The surface this binder covers is a mixed one. Part of it is a greasy patch on the target's helices. The rest runs over strand residues and flexible loops, including the very start of the chain, and brings in polar groups, charges and exposed backbone. The target is a thioredoxin domain-containing protein from unclassified Candidatus Saccharibacteria, and the sequence used may be one domain of it. The binder is a nanobody, a single antibody domain that reaches its target mainly through three variable loops.

The structures and the binding outcomes here are all computed, not measured, so read every effect as a prediction.

Target sequence: MADHTKGSENNKILLIEYGDYQCPSCSGAYPNVNTLMEEYGDDVTLVFRNFPLTAIHPNARAAAAVAEAAGLQGKFWEMHDKLYVSQNDWSGLDASKRTTVFNSYAQDLGLDMDKFNADVAGKEAGQKINFDMALGKSVDVAATPTFFLNGKKLDDATSSAIVQGDLTAIKAQLDELIKK

Starting binder sequence: QVQLVESGGGSVQAGGSLRLSCAASGQTSSIGDMGWFRQAPGKEREGVAALTSSGDFTYYADSVKGRFTVSLDNAKNTVYLQMNSLKPEDTALYYCAAMNFKGIFTLLKSLYDYWGQGTQVTVSA

Predicted structure:
């Protein structure tokens, strides 16, 4: 169950995000995490892990499977980006309509559609999602987004600020870790 | 201070098996997640397997998945790497490593605080 990462294996700072593609707060955080990685990517490695809140987000697990299936063709981050950028287009759809939309995303990315459709329903995507959820539960993830910085869960104020686009607190913490 | 000592390396023919051990001593209560790394001549050190301190979560590099198994003996503060179906490309110096944090679950080598001196594994064709 390989992690989805951005950044060098030589970086000394690890930022882990447990996320849900249907979560409005995760969609809000998405552009701000991108901004953070543009500025800090030479020092910070980002890991994304699935934590679909299926009790309240009926399309979240299906979206996670779509991203994982794209990952089996080397396009995880491209699909990850598309799902968050286009969240309003699919979040409220029933299963039939959301599947049509997800397939259009995969077609736009140039994926092999027979493989993609098999992999979305396949064991590998489901096992990765279940693995990420179990790991998140083992470290007390209960909501999304939840961020860990070098093993410590970010406090609620810092996490909420990321969602809102105020990166002051997280940058101060990253700058302190970089100077060490 | 924590010390890690690897053992069990050696020479085998392709298709053979070896079991590496990593014994931890010193302030072992501070040890969190652990991992196995390897370095072939002229190459960078690479991650092989990771294990959370509970032993509940394991991860393997694609090159070894299905052939290598990591396990933990809590009573002896010892981590094992069972290597089956060995190939010449598995030839390397194998390192055990540990970090102070639990539940990170990564092969990002820069997060590992403690390293053993390594044990040599040589696989002949």
């Amino acid at each position: 169950m390989a992690d989805h990462t951005k950044g060098s294996e030589n970086n000394k700072i690890l930022l882990i995000e447990y996320g849900d593609y249907q979560c409005p707060s995760c969609s809000g955080a998405y552009p701000n995490v991108n901004t953070l990685m543009e500025e800090y990517g030479d020092d910070v490695t980002l890991v994304f892990r699935n934590f679909p809140l299926t009790a309240i987000h009926p399309n979240a697990r299906a979206a996670a499977a779509v991203a994982e299936a794209a990952g089996l063709q080397g396009k995880f981050w491209e699909m990850h980006d598309k799902l968050y950028v286009s969240q309003n287009d699919w979040s409220g759809l029933d299963a039939s309509k959301r599947t049509t939309v997800f397939n259009s995303y995969a077609q736009d990315l140039g994926l092999d559609m027979d493989k993609f459709n098999a992999d979305v329903a396949g064991k590998e995507a489901g096992q990765k999602i279940n693995f990420d959820m179990a790991l998140g539960k083992s470290v007390d993830v209960a909501a999304t987004p939840t961020f860990f910085l070098n093993g410590k869960k970010l406090d609620d104020a810092t996490s909420s600020a990321i969602v809102q686009g105020d990166l002051t607190a997280i940058k101060a913490q990253l700058d302190e870790l970089i100077k060490k | 201070q924590v010390q890690l000592v690897e053992s069990g390396g050696g020479s085998v023919q392709a298709g053979g098996s070896l079991r590496l051990s990593c014994a931890a001593s010193g302030q072992t209560s501070s040890i969190g997640d652990m991992g196995w790394f390897r370095q072939a001549p002229g190459k960078e050190r690479e991650g092989v397997a990771a294990l959370t301190s509970s032993g509940d979560f394991t991860y393997y590099a694609d090159s070894v998945k299905g052939r290598f198994t990591v396990s933990l003996d809590n009573a002896k503060n010892t981590v094992y790497l069972q290597m089956n179906s060995l190939k010449p490309e598995d030839t390397a110096l194998y390192y055990c490593a540990a970090m102070n944090f639990k539940g990170i679950f990564t092969l990002l080598k820069s997060l590992y605080d403690y390293w053993g001196q390594g044990t040599q594994v040589t696989v002949s064709a």

Residues are numbered straight along each chain, not by an antibody scheme. In the starting model, the binder's second loop places Phe57 against the target's Phe131, Ala134, Leu135 and Ser138, and Tyr59 against Met1 and Ala2. The third loop does the rest. The backbones of Ile104 and Phe105 hydrogen-bond to Arg49, Thr106, Leu108 and Leu111 lie against Leu14, and Ser110 reaches Asn11 and Lys12. Each variant below is compared with the incumbent, the best design so far.

What is the expected affinity change for the p.Phe57Tyr/p.Tyr59Phe/p.Ser110Ala variant?

Prediction: a decrease. The starting design stays the incumbent. Before the change, Phe57 covers the helix patch, Tyr59 covers Met1 and Ala2, and the Ser110 side chain hydrogen-bonds to the backbone of Asn11. The model can't place any of the three replacements reliably. Tyr57 would bring a polar hydroxyl to a greasy patch, which may hurt, but three mutations arrive together and none can be singled out.

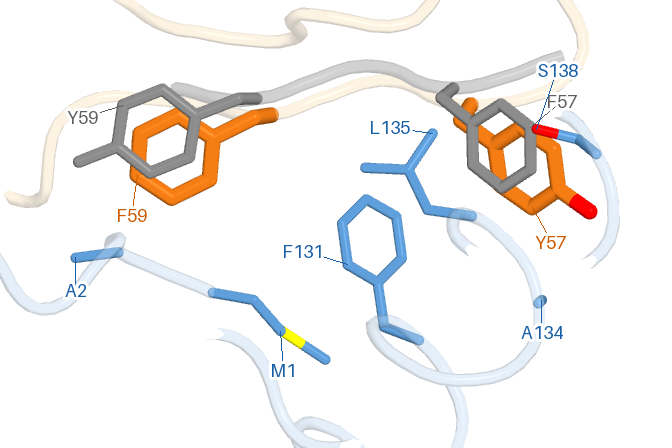
Close-up of p.Phe57Tyr and p.Tyr59Phe, with the old side chains in gray, the new ones in orange and the target's Met1, Ala2, Phe131, Ala134, Leu135 and Ser138 in blue. These views use one predicted model apiece and draw its polar contacts as dashes; the text follows the consensus of the predictions, so the two can differ.

Does p.Ser110Asp sacrifice binding strength?

Prediction: yes, strength is sacrificed, and the incumbent is unchanged. Ser110, in the third loop, hydrogen-bonds through its side chain to the backbone of the target's Asn11 and rests on Lys12. Asp110 has no dependable modelled position, so its contacts can't be read. A likely reason is that a larger, charged side chain suits this spot less well than a small one.

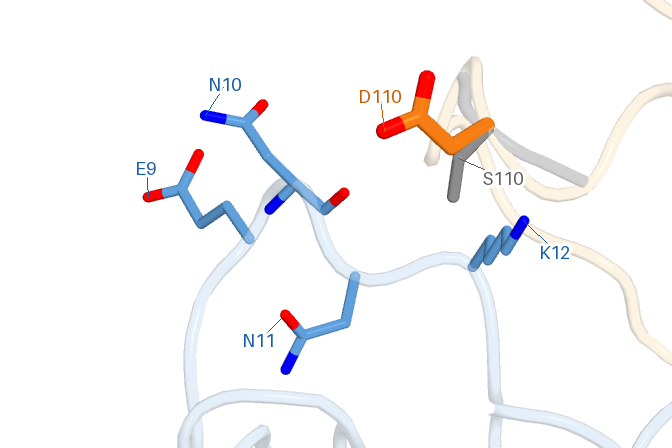
Close-up of p.Ser110Asp beside the target's Glu9, Asn10, Asn11 and Lys12.

Real talk, is p.Thr58His bad news for binding?

Prediction: no, it's neutral news. The incumbent stays. Thr58 sits in the second loop between two busy neighbors, yet it only grazes the target's Phe131. His58 is larger and aromatic, but its placement is uncertain. With so little contact to lose, a neutral result is unsurprising.

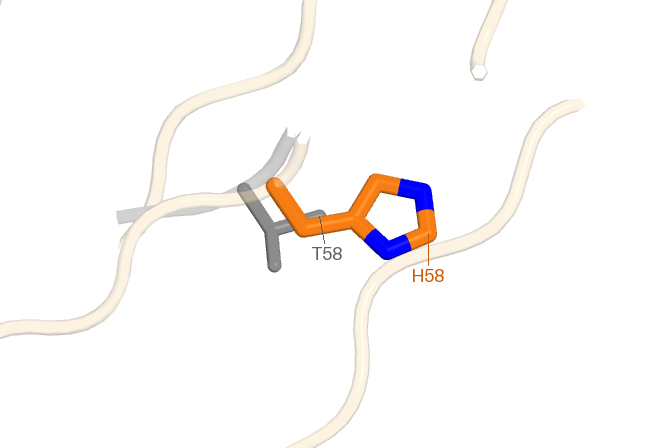
Close-up of p.Thr58His, where no target residue is close enough to be drawn.

I'm tempted to drop p.Phe101Leu from the panel. Would that mean missing a better binder?

Prediction: yes, keep it; it binds better, and it becomes the new incumbent. Phe101 lies in the third loop and makes only slight contact with the target's Asn150. Leu101 touches Asn150 and Gly151, just as lightly. Elsewhere, the binder's Leu108 loses its contact with Leu14. These small shifts don't explain the gain.

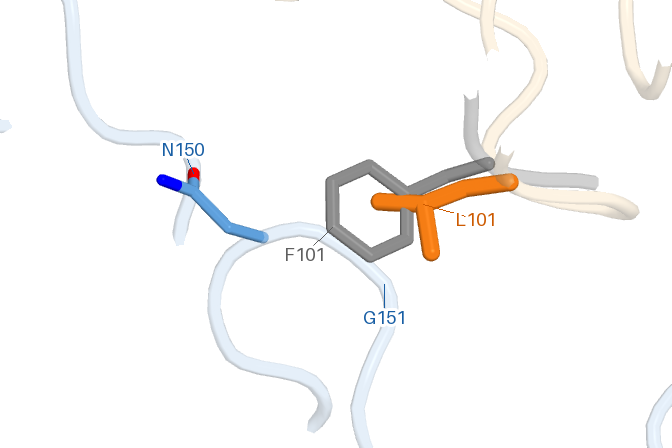
Close-up of p.Phe101Leu near the target's Asn150 and Gly151.

If the binder carried p.Phe105Leu/p.Leu108Asn/p.Ser110Gly, would its binding to the target get stronger?

Prediction: no, binding would stay about the same, so the Leu101 design remains the incumbent. Leu105 keeps everything Phe105 has: a backbone hydrogen bond to Arg49 and contact with Phe131 and Leu135. Leu108 rests on Asn11, while the Asn108 side chain hydrogen-bonds to the backbone of Glu9 and Asn11. Gly110 gives up Ser110's hydrogen bond to Asn11 and only skims Lys12. Gains and losses may cancel, but the combination can't show which mutation does what.

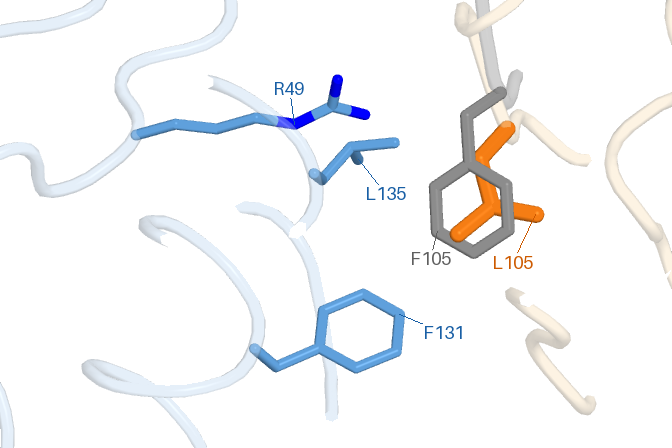
Close-up of p.Phe105Leu with the target's Arg49, Phe131 and Leu135.

Does p.Leu101Thr give this binder better affinity for the target than the incumbent has?

Prediction: no, about equal affinity, and the incumbent holds. Leu101 has light contact with the target's Asn150 and Gly151. Thr101 sits more firmly against Gly151 but no longer touches Asn150. Thr is smaller and more polar than Leu, and this edge of the interface seems to tolerate that.

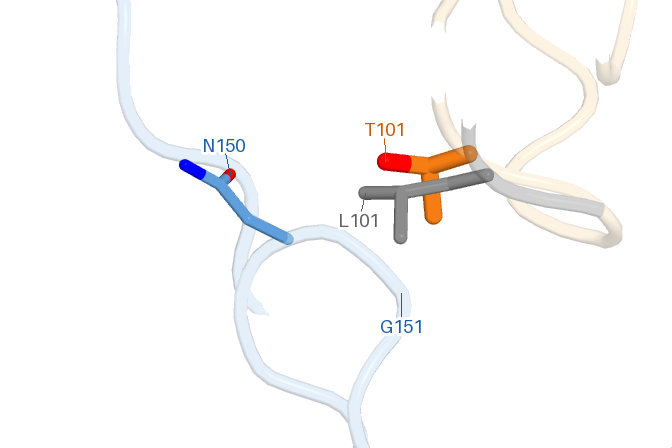
Close-up of p.Leu101Thr by the target's Asn150 and Gly151.

What is the expected affinity change for the p.Gly103Arg variant?

Prediction: a decrease. The incumbent stays. Gly103, in the third loop, has no side chain and just brushes the target's Arg49 and Val139. Arg103 is long and positively charged, and the model finds no trustworthy position for it. The probable problem is bulk where there was none, perhaps made worse by a second positive charge near Arg49.

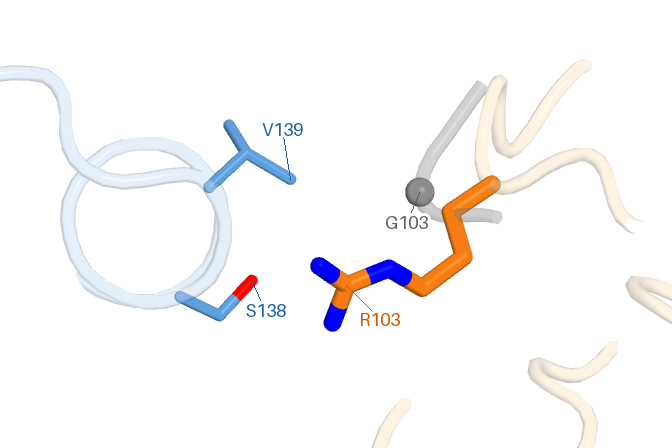
Close-up of p.Gly103Arg with the target's Ser138 and Val139.

Does p.Leu111His sacrifice binding strength?

Prediction: yes, strength is sacrificed, leaving the incumbent in place. Leu111 is near the end of the third loop, resting against the target's Leu14 and Asn150. His111 can't be positioned with confidence. His is more polar than Leu, so it is probably a poorer partner for greasy Leu14.

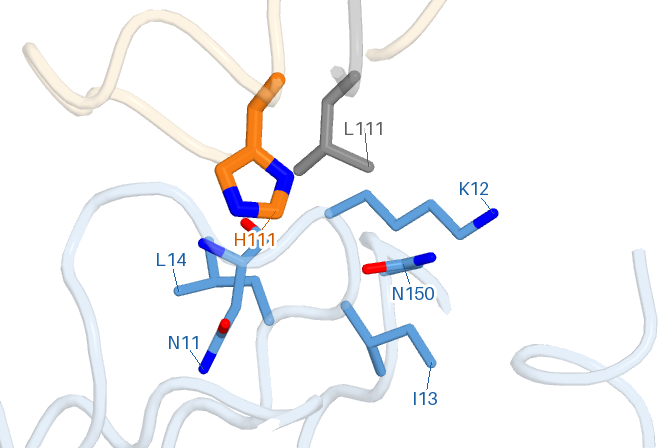
Close-up of p.Leu111His around the target's Asn11, Lys12, Ile13, Leu14 and Asn150.

Real talk, is p.Gly103Trp bad news for binding?

Prediction: yes, binding suffers, and the incumbent is kept. This is the same glycine, lightly touching the target's Arg49 and Val139, now replaced by the largest side chain of all. Trp103 has no reliable modelled position. Trp carries no charge, yet it fares worse than Gly just as Arg does, which points to size as the shared problem.

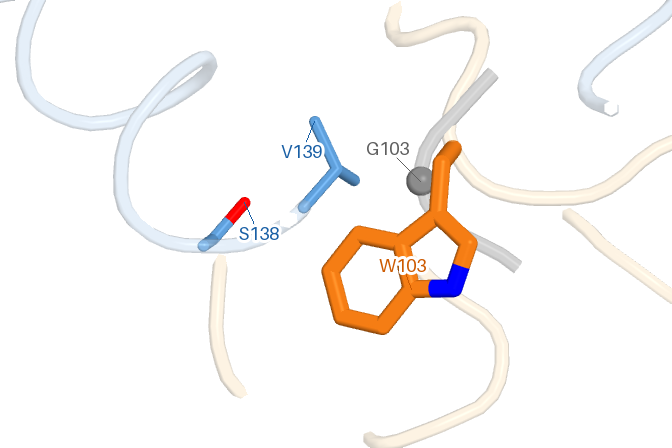
Close-up of p.Gly103Trp with the target's Ser138 and Val139.

I'm tempted to drop p.Phe57Arg/p.Tyr59Leu/p.Gly103His from the panel. Would that mean missing a better binder?

Prediction: no, drop it; binding declines by a large margin. The incumbent stays. Phe57 covers Phe131, Ala134, Leu135 and Ser138, while Tyr59 touches Met1 and Ala2 and hydrogen-bonds through its side chain to the backbone of Asp3. None of the replacements is placed reliably. Putting a charged Arg against the greasy helix patch probably costs binding, though the three mutations can't be separated.

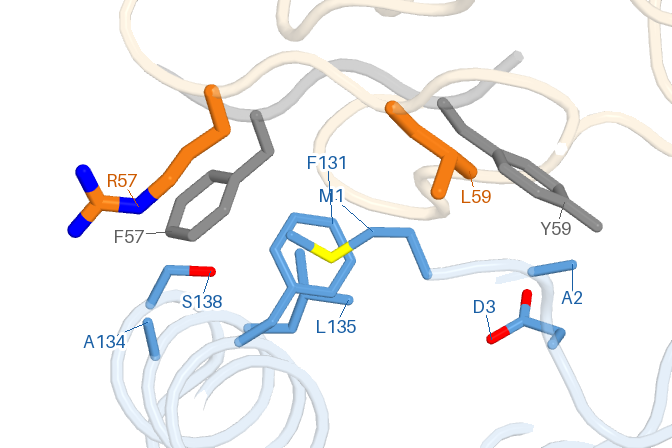
Close-up of p.Phe57Arg and p.Tyr59Leu with the target's Met1, Ala2, Asp3, Phe131, Ala134, Leu135 and Ser138.

If the binder carried p.Tyr59Leu/p.Leu101Arg/p.Ser110Ala, would its binding to the target get stronger?

Prediction: yes, it would get stronger, and this variant becomes the incumbent. Leu59 rests on Ala2 and Asp3, giving up Tyr59's hydrogen bond to Asp3. Arg101 only skims Asn150. Ala110 keeps contact with Lys12 but loses Ser110's hydrogen bond to Asn11. Nearby, the backbones of Thr58 and Tyr60 now hydrogen-bond to the backbone of Met1, while Ile104 loses its backbone bond to Arg49. The new bonds at Met1 may help, but credit can't be divided among the three mutations.

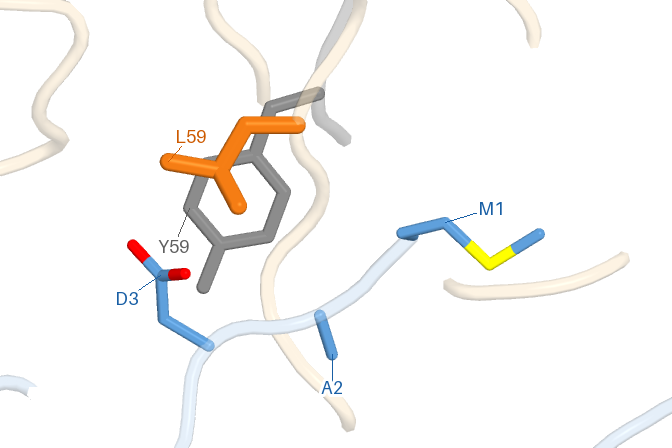
Close-up of p.Tyr59Leu with the target's Met1, Ala2 and Asp3.

Does p.Thr58Ile give this binder better affinity for the target than the incumbent has?

Prediction: no, about equal affinity. The incumbent is unchanged. Thr58 now has a backbone-to-backbone hydrogen bond with the target's Met1. Ile58 loses it and makes only faint contact with Met1 and Phe131. Ile is greasier than Thr, which may offset the lost bond. Like His before it, Ile makes little difference here.

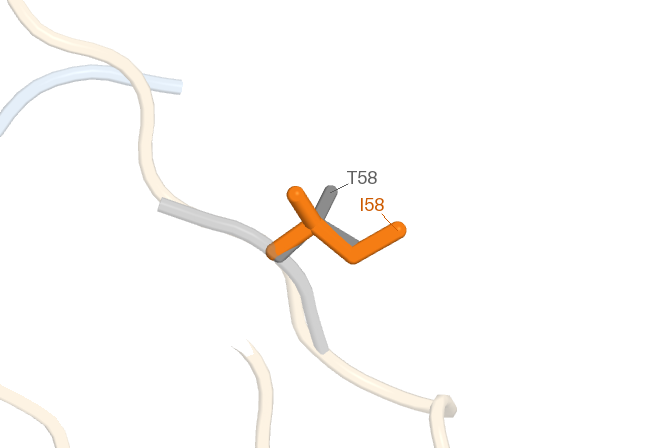
Close-up of p.Thr58Ile, with no target residue near enough to be drawn.

What is the expected affinity change for the p.Ala110Gln variant?

Prediction: a decrease, and a large one. The incumbent stays. Ala110 is a small side chain resting on the target's Lys12. Gln110 is longer and polar, and its modelled position can't be trusted. As with Asp at this position, the larger polar side chain is probably a poor fit.

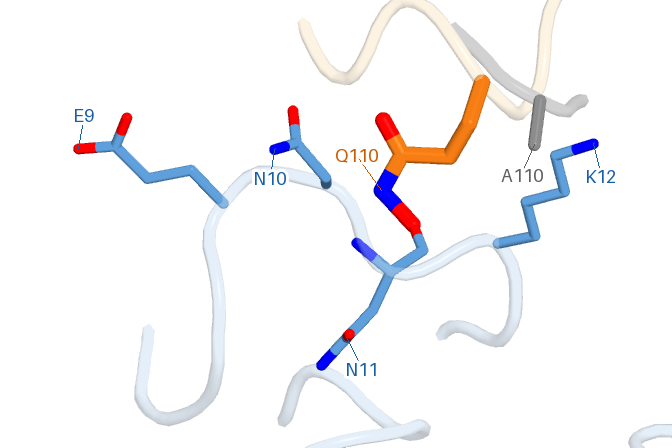
Close-up of p.Ala110Gln beside the target's Glu9, Asn10, Asn11 and Lys12.

Does p.Ile104Val sacrifice binding strength?

Prediction: no, strength improves, and the Val104 design takes over as the incumbent. Ile104 sits mid-way along the third loop, against the target's Gly151. Val104 makes the same contact with a slightly smaller, equally greasy side chain. The listed contacts don't change, so they don't explain the improvement.

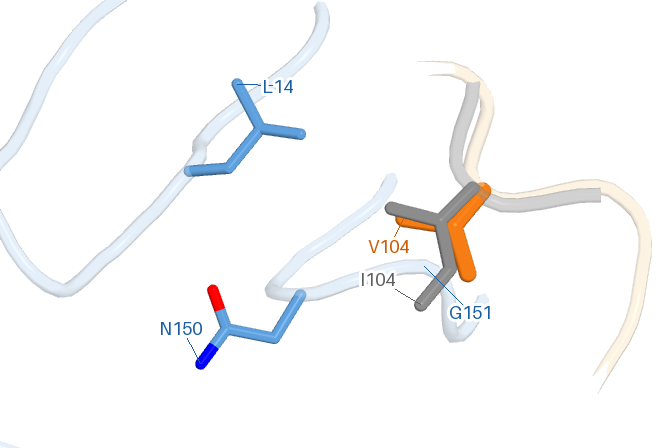
Close-up of p.Ile104Val with the target's Leu14, Asn150 and Gly151.

Real talk, is p.Phe105Leu bad news for binding?

Prediction: no, good news: binding rises by a large margin, and this is the new incumbent. Leu105 again keeps Phe105's contacts, the backbone hydrogen bond to Arg49 and the touch on Phe131 and Leu135. What changes is around it. Arg101 now rests on Gly151, Val104 regains a backbone hydrogen bond to Arg49, and Leu108 reaches Glu9. The smaller Leu may let its neighbors settle closer. The same mutation gave no net gain earlier, alongside two others in a different background.

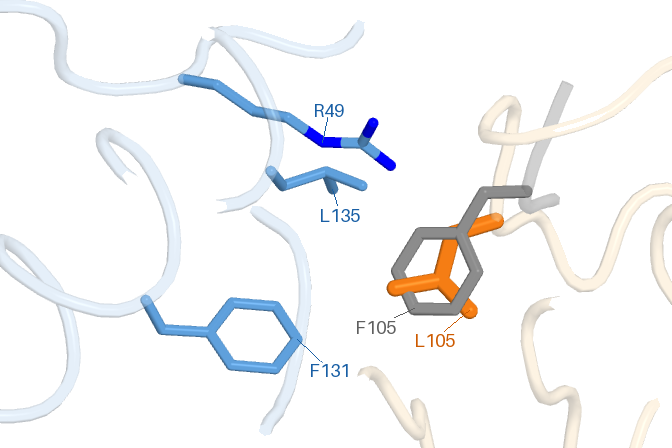
Close-up of p.Phe105Leu in the later background, with the target's Arg49, Phe131 and Leu135.

I'm tempted to drop p.Leu59Tyr/p.Arg101Leu/p.Gly103Pro from the panel. Would that mean missing a better binder?

Prediction: no, drop it; binding declines sharply. The incumbent stays. Tyr59 keeps Ala2 but loses Asp3. Leu101 has no lasting contact, whereas the Arg101 side chain hydrogen-bonds to the backbone of Asn150 and rests on Gly151. Pro103 lies against Val139. The backbone bonds from Thr58 and Tyr60 to Met1 disappear, as does Val104's contact with Gly151. Those losses fit the decline, but no single mutation can be blamed.

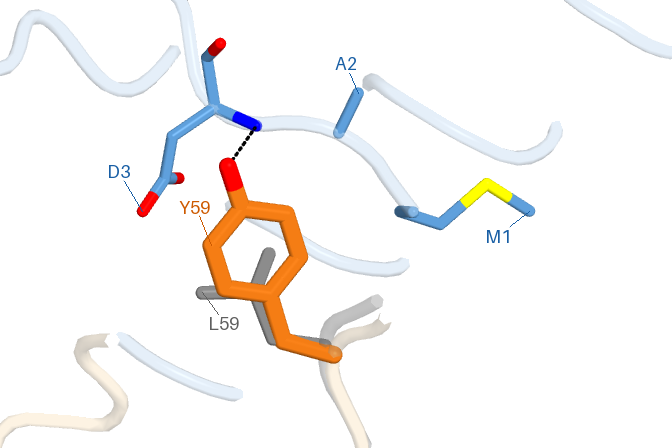
Close-up of p.Leu59Tyr with the target's Met1, Ala2 and Asp3.

If the binder carried p.Phe57Val, would its binding to the target get stronger?

Prediction: no, it would weaken instead, and by a lot. The incumbent is kept. Phe57 spans Phe131, Ala134, Leu135 and Ser138, but Val57 reaches only Phe131 and Leu135. Leu59 swings from Ala2 and Asp3 to Phe131, and Thr58 loses its bond to Met1. New contacts from Asp62 and Lys65 to Met1 don't make up for this. Val is greasy but small, so it probably leaves the patch underfilled.

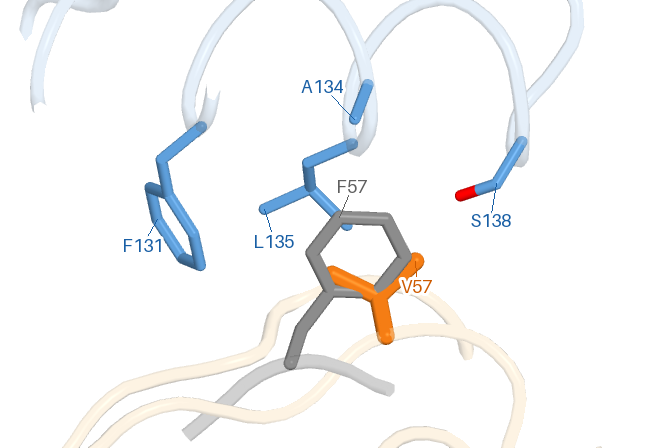
Close-up of p.Phe57Val with the target's Phe131, Ala134, Leu135 and Ser138.

Does p.Phe57Ile give this binder better affinity for the target than the incumbent has?

Prediction: no, much poorer affinity, and the incumbent remains. Ile57, though larger than Val, also keeps only Phe131 and Leu135. Leu59 shifts to Phe131 again, and Thr58 again loses Met1. Arg101 gains contacts with Asn150, without rescuing the variant. Greasiness alone doesn't seem to be enough; the broad aromatic ring of Phe appears to matter.

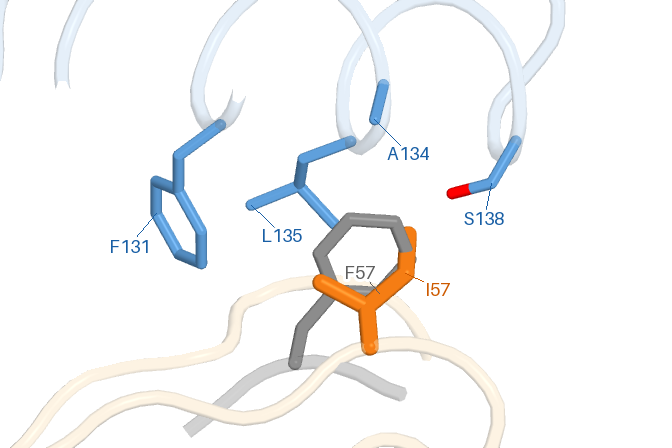
Close-up of p.Phe57Ile with the target's Phe131, Ala134, Leu135 and Ser138.

The overall best is therefore the Leu105 design, which differs from the start by p.Tyr59Leu, p.Phe101Arg, p.Ile104Val, p.Phe105Leu and p.Ser110Ala. It is predicted to bind far better than the starting binder.

Final binder sequence: QVQLVESGGGSVQAGGSLRLSCAASGQTSSIGDMGWFRQAPGKEREGVAALTSSGDFTLYADSVKGRFTVSLDNAKNTVYLQMNSLKPEDTALYYCAAMNRKGVLTLLKALYDYWGQGTQVTVSA

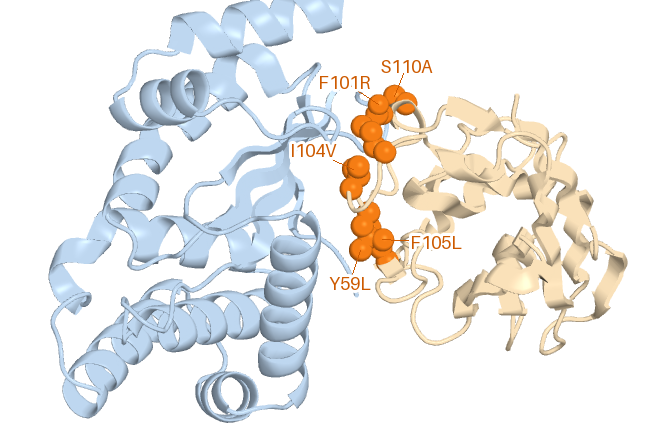
The whole final complex, with the target in pale blue, the binder in pale orange and the side chains that differ from the start as orange spheres.

So what does this target want from a binder? The predictions favor a large aromatic at position 57, and Phe above all, to cover Phe131, Ala134, Leu135 and Ser138. Val and Ile fall well short on their own, and Tyr and Arg appear only in losing combinations. At 105 they favor Leu, which meets Phe131 and Leu135 while the backbone holds Arg49. At 104 they favor Val beside Gly151, and at 111 a greasy Leu rather than His against Leu14.

Keep position 103 as Gly: Arg and Trp each weaken predicted binding, and His and Pro appear only in variants that do far worse. Keep 110 small, since Asp and Gln both hurt near Lys12. Ala is in the final design, though its own share of the gain is unknown. The same doubt covers Leu59, by Ala2 and Asp3, and Arg101, by Asn150 and Gly151; both arrived in a winning combination. Position 58 is forgiving, with His and Ile both about neutral. Above all, avoid charge or lost bulk at the helix patch, and avoid added bulk at 103 and 110.